An arginine on an exposed helix was the landmark of this site on the target, an anti-sigma factor antagonist from Streptomyces. To one side lay a loop bearing an aspartate and a leucine, and to the other a patch of leucines and histidines.

Target sequence: MPFPLPAARCIASVHTHGTGVLVRLCGEIDLATAPDVTAYLDTLSHAGSGELLIDLRQVEFMDGSGVRLLNRARARARGDGRLRLICTDPVTLRLLRHPSLHLWFEILDHLPPPTVPPRTAA

Starting design, an 87-residue minibinder: NPTPEEKGERFLALYMLETRREKLKKLVAEKKAAGDGDPDDLAEAEAIIAEASKILEAVEADESAVSDATIQAGVNKLKKAILKLQQ

The predicted pose of the binder on its target:
């Protein structure tokens, strides 16, 4: 387990996913819960490079606090890594893709296969 | 003139004003149905809900009628009211 234990009730799990990290969020991400999630995601940005996947499929509710923490994670991933979101809920997607945010998130509808280095055929 | 980032922050603040208002409305309704909560706190929460509703109505009528500072103050008042009723 190379990752610090999460302190936030909204973080269901954190796992290695190929060469990257998968963080599954859950519950309600709002004014009460977002600070702890932000703090945890900040620790992951300092710990490594590579892809960060944030799975939102078990999130029951997300407000603007959630958008802000995701945008912070996206901004910190630039240059050295990549942020992708996994989200299928139409309400959350409408928010994340709202043109008035003036933000772009890369959003998937399923967990992608783990990224592995190419192997030389033996 | 506002930058795209400033426009996005204003949009997000308005989104939070609406969603926090709805959350506080539900919380007040739940407390009243259960016979819980300090009556003074519930009355204050209702006043904050009404104030937020007036801000949203003013913005709907004229997007420039309400400053960013006023919207953010409403968002912060809703935050404090929600946290008070949840403790």
């Amino acid at each position: 387990m190379p990752f610090p234990l999460p302190a936030a009730r909204c973080i269901a799990s954190v796992h290695t996913h190929g060469t990257g990290v998968l963080v599954r969020l859950c519950g309600e991400i709002d004014l009460a819960t977002a600070p702890d999630v932000t703090a945890y995601l900040d620790t992951l940005s300092h710990a490594g490079s590579g892809e960060l996947l944030i799975d939102l499929r078990q999130v029951e509710f997300m407000d603007g606090s959630g958008v802000r923490l995701l945008n912070r994670a996206r901004a910190r991933a630039r240059g050295d890594g990549r942020l992708r979101l996994i989200c299928t809920d139409p309400v959350t997607l409408r928010l994340l893709r709202h043109p008035s945010l003036h933000l772009w998130f890369e959003i998937l509808d399923h967990l992608p296969p783990p990224t592995v280095p190419p192997r030389t055929a033996a | 003139n506002p930058t795209p980032e400033e426009k996005g922050e204003r949009f997000l603040a308005l989104y939070m004003l609406e969603t926090r208002r709805e959350k506080l409305k539900k919380l007040v309704a739940e407390k009243k149905a259960a016979g819980d909560g300090d009556p003074d706190d519930l009355a204050e929460a209702e006043a904050i809900i009404a104030e937020a509703s007036k801000i949203l109505e003013a913005v709907e009528a004229d997007e420039s009628a309400v400053s960013d500072a006023t919207i953010q103050a409403g968002v912060n008042k809703l935050k404090k009211a929600i946290l008070k009723l949840q403790q």

All structures and outcomes here were computed, with none measured by experiment.

At the start, the binder's first helix made most of the contacts. Its Glu9, Leu12 and Met16 gathered around that arginine, target Arg68, while its Tyr15 lay against target Asp63, Gly64 and Leu95. Binder Pro4 and Phe11 met the leucine and histidine patch. Binder Arg20 and Lys23 reached the target's Asp30 and Leu31 loop, as did Lys79, Ile82 and Leu83 from the binder's third helix.

When E9R+L12Y was introduced in round 1, the predicted verdict for binding was impairment. Binder Glu9 had formed a salt bridge with target Arg68, and binder Leu12 had rested on target Gly64, Val67 and Arg68. The variant could not be placed reliably, so charge repulsion and crowding by the tyrosine were only plausible causes.

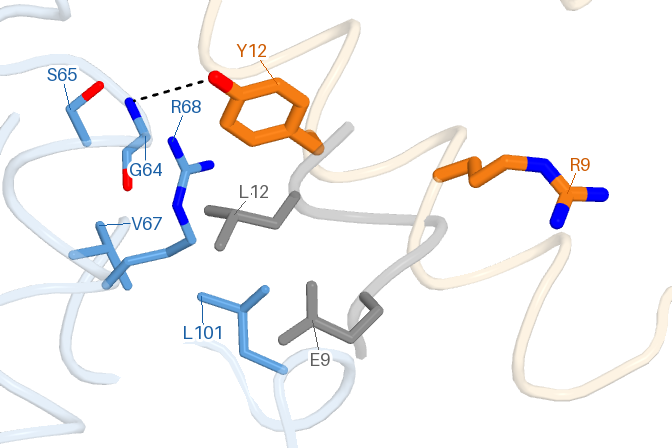
L12Y+E9R near target Gly64, Val67 and Arg68, with old side chains in gray, new ones in orange and target residues in blue. In every panel, a dashed line is a polar contact in that particular model; the text goes by what most predictions agree on, which may be fewer bonds.

With G8T+F11Q in round 2, the binder was predicted to bind less readily than the starting design. Its Phe11 had covered target His98, Ser100 and Leu101, with its Gly8 just grazing that patch. No dependable pose emerged, but a polar amide was probably a poor replacement for the ring.

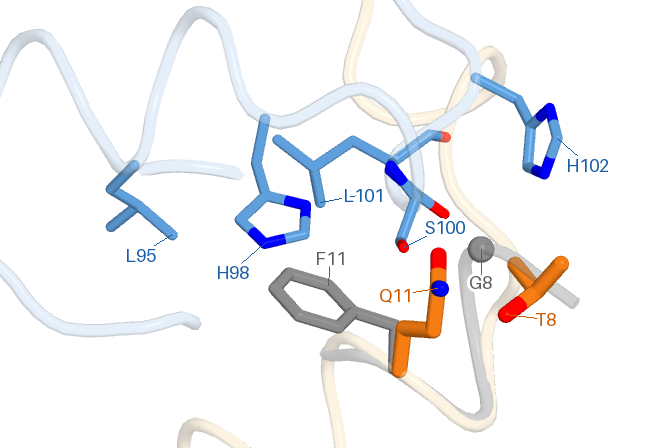
F11Q+G8T laid onto the earlier pose, beside target His98, Ser100, Leu101 and His102.

Once the binder took on F11W+M16E in round 3, its modelled engagement with the target was impaired. The pair enlarged the ring facing target His98 and Leu101 and put a charge where methionine had lain on target Gly64 and Arg68. With the new pose uncertain, the contacts did not explain the loss.

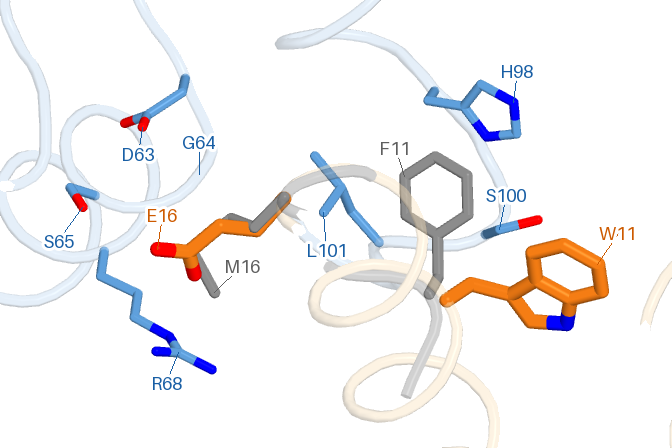
F11W+M16E superimposed on the earlier pose, with target Gly64, Arg68, His98 and Leu101.

Carrying L12Y+R20A+K23T in round 4, the binder formed a weaker predicted interaction than the running best. Binder Arg20 had leaned on target Leu31 and hydrogen-bonded to target Ser65, and binder Lys23 had paired with target Asp30. Shortening both presumably gave up those contacts, although the pose was unresolved and the tyrosine could also have been responsible.

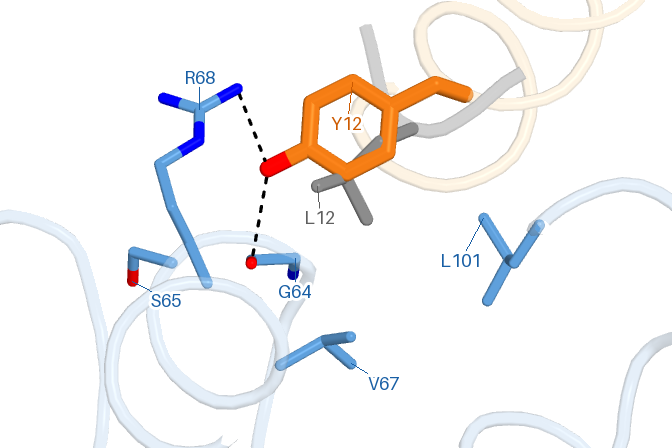
L12Y beside target Gly64, Val67, Arg68 and Leu101.

For F11W+K23Q in round 5, the computed call was weakened binding relative to the running best. Neutral glutamine could not reproduce the salt bridge from binder Lys23 to target Asp30. No trustworthy pose was found, and that cost could not be separated from any effect of the tryptophan.

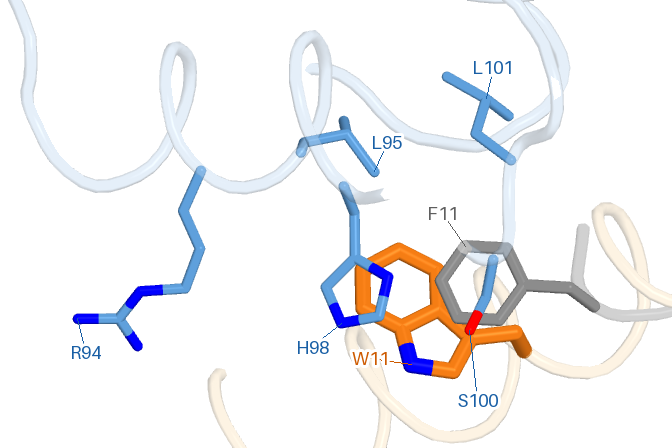
F11W among target Leu95, His98, Ser100 and Leu101.

I read G8H+F11Q+R20I, in round 6, as a predicted loss for binding. It added bulk beside target His102, removed the ring covering target Leu101 and took away the hydrogen-bond donor to target Ser65. Any of these might have left the binder without a settled pose, and the starting design remained the running best.

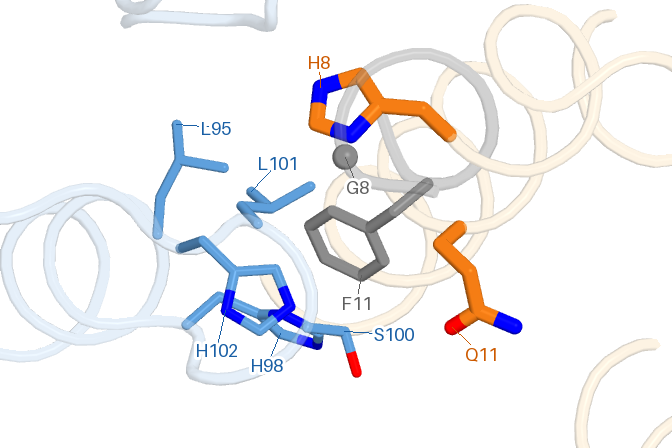
F11Q+G8H facing target His98, Ser100, Leu101 and His102.

When M16E+R20F was introduced in round 7, the predicted verdict was a large improvement. Binder Glu16 kept the methionine's contacts with target Gly64 and Arg68 and added a salt bridge to that arginine. Binder Phe20 gave up the hydrogen bond to target Ser65 and lay against target Leu31 and Asp63. A matched charge and a better cover for the leucine probably suited this surface, though their shares were unknown. Both substitutions were carried forward.

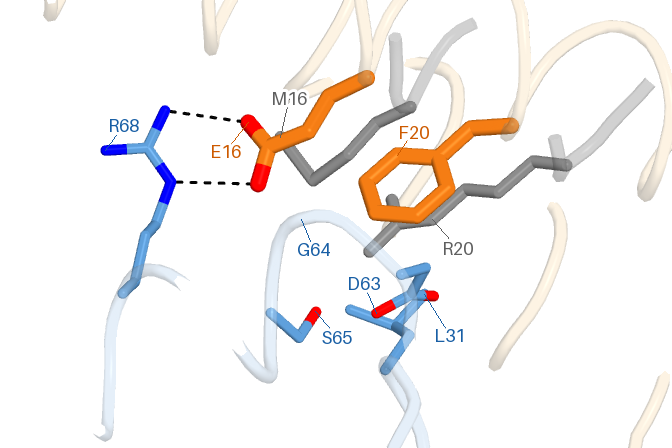
M16E+R20F with target Leu31, Asp63, Gly64, Ser65 and Arg68.

With L12W+E16Q+F20K in round 8, the binder was expected to bind far less readily than the new running best. The set neutralized the partner of target Arg68, replaced the ring on target Leu31 with a charged chain, and put a bulky indole where leucine had fitted against target Val67, Arg68 and Leu101. No reliable pose remained to show which mattered most.

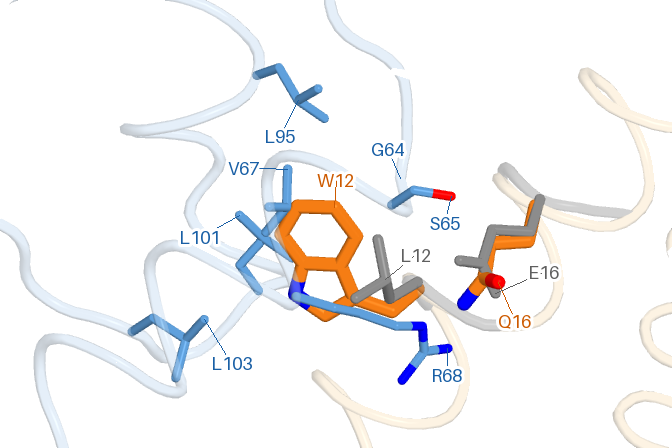
L12W+E16Q laid onto the earlier pose, near target Gly64, Val67, Arg68 and Leu101.

Once the binder took on E9Y+F11Y+E16S in round 9, its predicted engagement was severely impaired. Both carboxylates that had paired with target Arg68 were gone, and the ring at binder position 11 gained a hydroxyl. Leaving the arginine without either partner seemed a likely cause, although the variant's placement was uncertain.

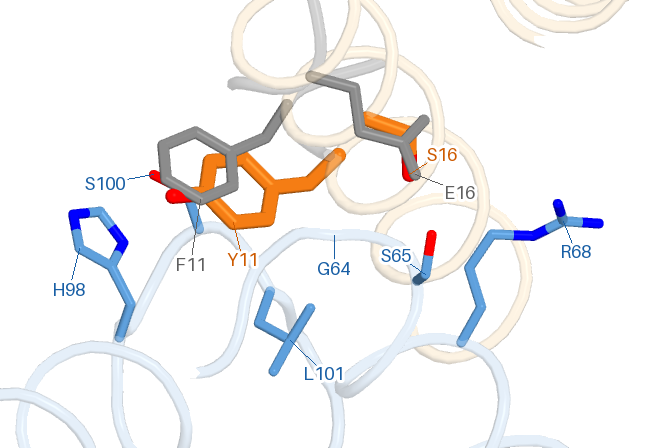
F11Y+E16S alongside target Gly64, Arg68, His98 and Leu101.

Carrying F11S+Y15F in round 10, the binder formed a far weaker modelled interaction than the running best and had no convincing pose. Serine was presumably too small and polar to cover target His98 and Leu101. Binder Tyr15 also lost its hydroxyl, so its fit against target Asp63, Gly64 and Leu95 may have suffered too.

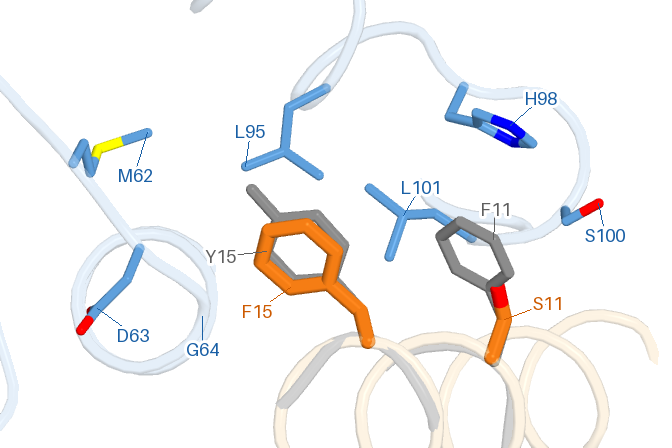
Y15F+F11S overlaid on the earlier pose, with target Asp63, Gly64, Leu95, His98 and Leu101.

For F11I+A13K in round 11, the computed call was greatly weakened binding. Isoleucine kept binder position 11 hydrophobic but lacked a flat aromatic face, while lysine brought a positive charge where binder Ala13 had only brushed target Arg68. Without a dependable pose, both explanations remained conjecture.

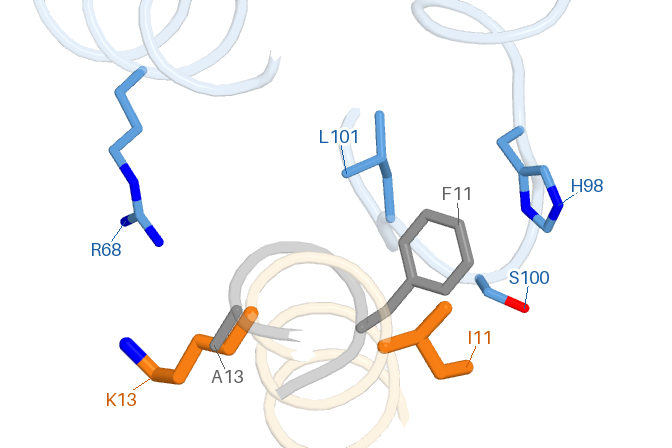
F11I+A13K set onto the earlier pose, beside target Arg68, His98, Ser100 and Leu101.

I read E9M+S64D, in round 12, as a predicted gain for binding. Binder position 9 traded its salt bridge with target Arg68 for methionine packing against target Trp104, which binder Glu5 now also touched. The bridge may have been dispensable because binder Glu16 still paired with the arginine. Binder position 64, in a loop, made no lasting target contact in either form, so the methionine was the likelier, though unproven, contributor. Both substitutions joined the running best.

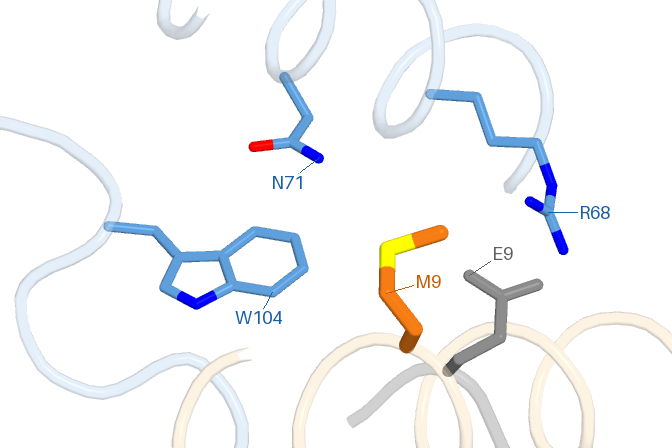
E9M near target Arg68, Asn71 and Trp104.

When M9E+A13L+E16M was introduced in round 13, the predicted verdict was severe impairment. Binder positions 9 and 16 reverted to their starting residues, and position 13 grew larger beside target Arg68. The pose became uncertain, suggesting that glutamate at 9 could not stand in for glutamate at 16, although the added leucine clouded the comparison.

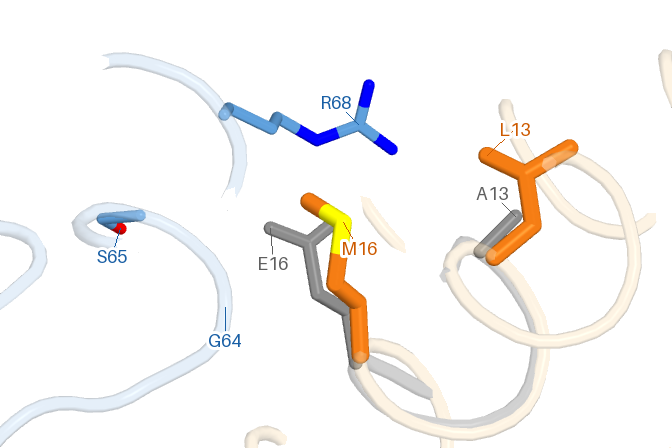
E16M+A13L laid onto the earlier pose, next to target Gly64, Ser65 and Arg68.

With K7E+F11W+E57R in round 14, the binder was predicted to bind more readily, and all three substitutions were kept. Binder Trp11 retained the contacts with target His98, Ser100 and Leu101 and also reached target Leu95. Binder Glu7 only skimmed target Ser100 and His102, and Arg57 in the binder's second helix had no steady target contact. Binder Met9 shifted from target Trp104 to Leu103, binder Leu83 gained target Ala32, and binder Glu5 let go of target Arg74 and Trp104. The broader ring may have helped, but it had also appeared in the losses of rounds 3 and 5, so it was no guarantee of a gain.

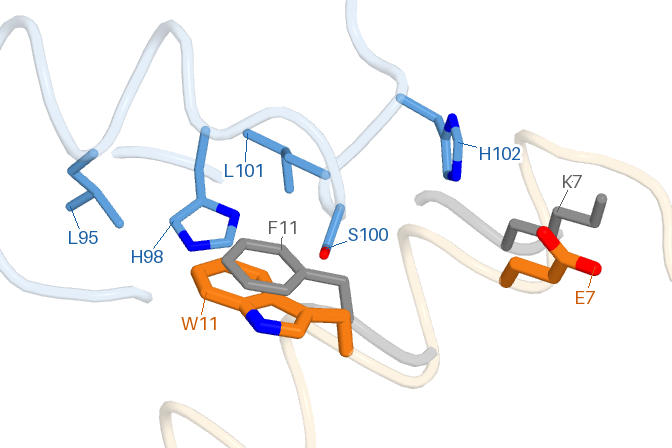
F11W+K7E with target Leu95, His98, Ser100, Leu101 and His102.

Once the binder took on W11F+F20A+E51K in round 15, its modelled engagement was greatly impaired. Binder Phe11 touched the same residues as the tryptophan had, and binder position 51 stayed out of contact. Binder Ala20, however, no longer reached target Leu31 or Asp63, and binder Leu83 also came off that leucine. Binder Met9 and Glu16 lost packing as well, which new contacts from binder Glu5 and Glu7 did not offset. Removal of the ring at position 20 looked like the main cause.

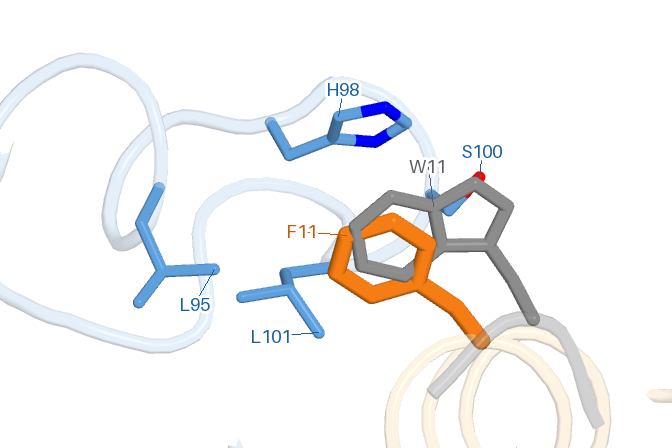
W11F against target Leu95, His98, Ser100 and Leu101.

Carrying M9E+W11F+E16M in round 16, the binder formed a much weaker predicted interaction than the running best. Binder Met16 still lay on target Gly64 and Arg68 but offered no salt bridge, and binder Glu9 merely grazed target Arg68 and Asn71 in place of the methionine's contact with target Leu103. Binder Phe11 fell short of target Leu95. An unpaired arginine and thinner hydrophobic cover probably both counted.

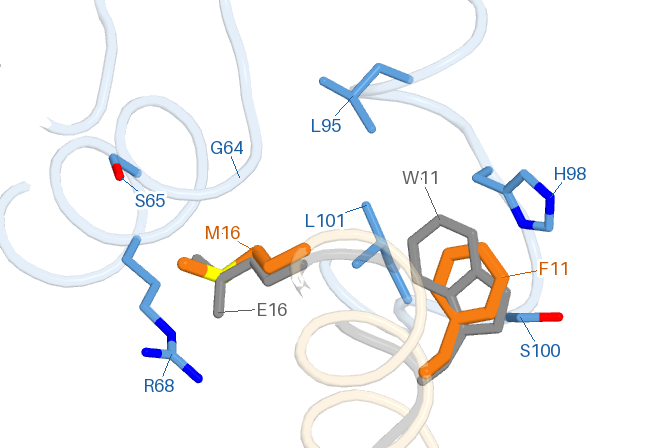
W11F+E16M near target Gly64, Arg68, Leu95, His98 and Leu101.

For G8M+K23R in round 17, the computed call was sharply weakened binding. Binder Arg23 preserved the salt bridge with target Asp30, and binder Met8 gained packing against target Asn71, Leu101 and Trp104. Yet binder Met9, Leu12 and Leu83 lost target Leu103, Leu101 and Ala32, respectively. A long side chain in place of glycine may have displaced its neighbors, though an effect of the arginine could not be excluded.

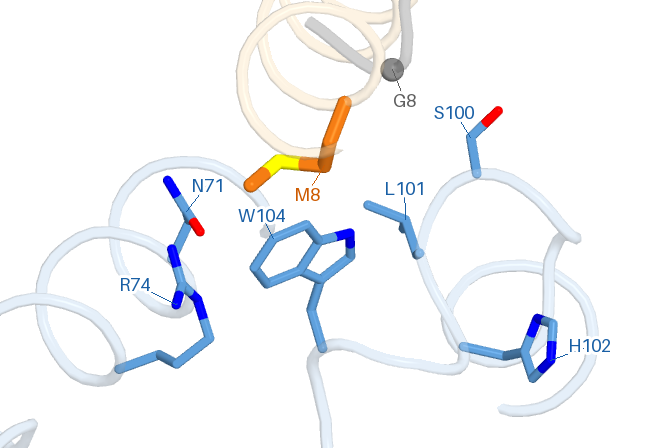
G8M among target Asn71, Leu101, His102 and Trp104.

I read L12P+Y15I+L83K, in round 18, as a large predicted loss for binding, with no credible pose. Proline probably distorted the binder's main contact helix, isoleucine removed the ring lying over target Gly64 and Leu95, and lysine put a charge where leucine had met target Leu31 and Ala32.

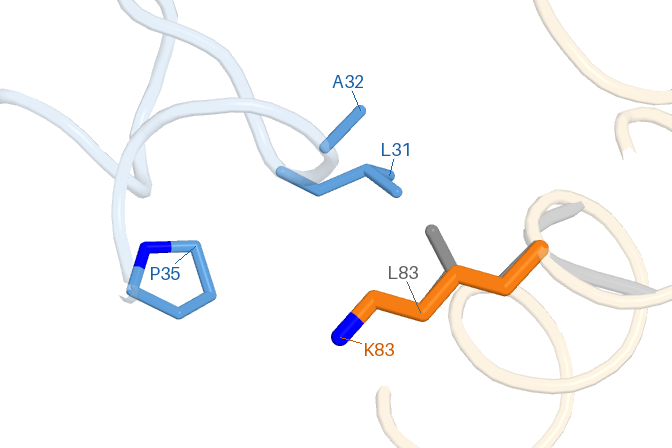
L83K superimposed on the earlier pose, beside target Leu31, Ala32 and Pro35.

The best design overall came from round 14 and carried K7E+E9M+F11W+M16E+R20F+E57R+S64D. Its interface was modelled with confidence, and its predicted binding was far better than that of the start.

Final sequence: NPTPEEEGMRWLALYELETFREKLKKLVAEKKAAGDGDPDDLAEAEAIIAEASKILRAVEADEDAVSDATIQAGVNKLKKAILKLQQ

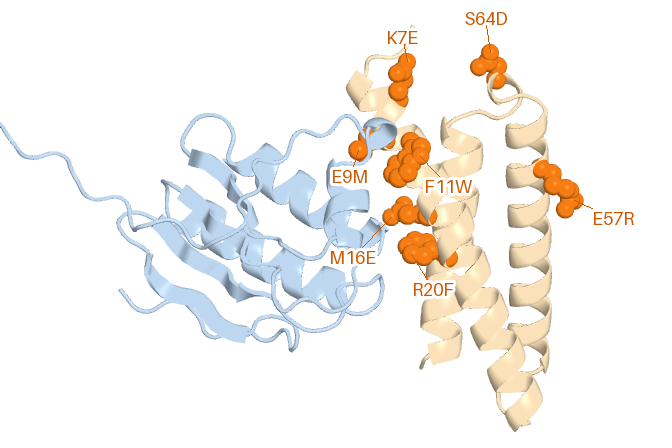
The whole final complex, with the target in pale blue, the binder in pale orange and side chains that differ from the start as orange spheres.

The predictions most clearly favored glutamate at binder position 16, paired with target Arg68, together with phenylalanine at binder position 20 over target Leu31 and Asp63. They also favored an aromatic ring at binder position 11 for the patch around target His98 and Leu101, with tryptophan in the best design, and methionine at binder position 9 once the arginine had another partner. The binder's Leu12 and Tyr15 filled the middle of the interface, its Pro4 met target His102, its Lys23 paired with target Asp30, and its hydrophobic Ile82 and Leu83 helped cover target Leu31.

The predictions disfavored designs that enlarged binder Gly8, put a non-aromatic residue at 11, placed a large ring or proline at 12, enlarged Ala13, or gave up the acid at 16 or the ring at 20. Every substitution was tested alongside others, so each of these preferences was an inference, and the contacts offered little reason to treat binder Glu7, Arg57 or Asp64 as essential.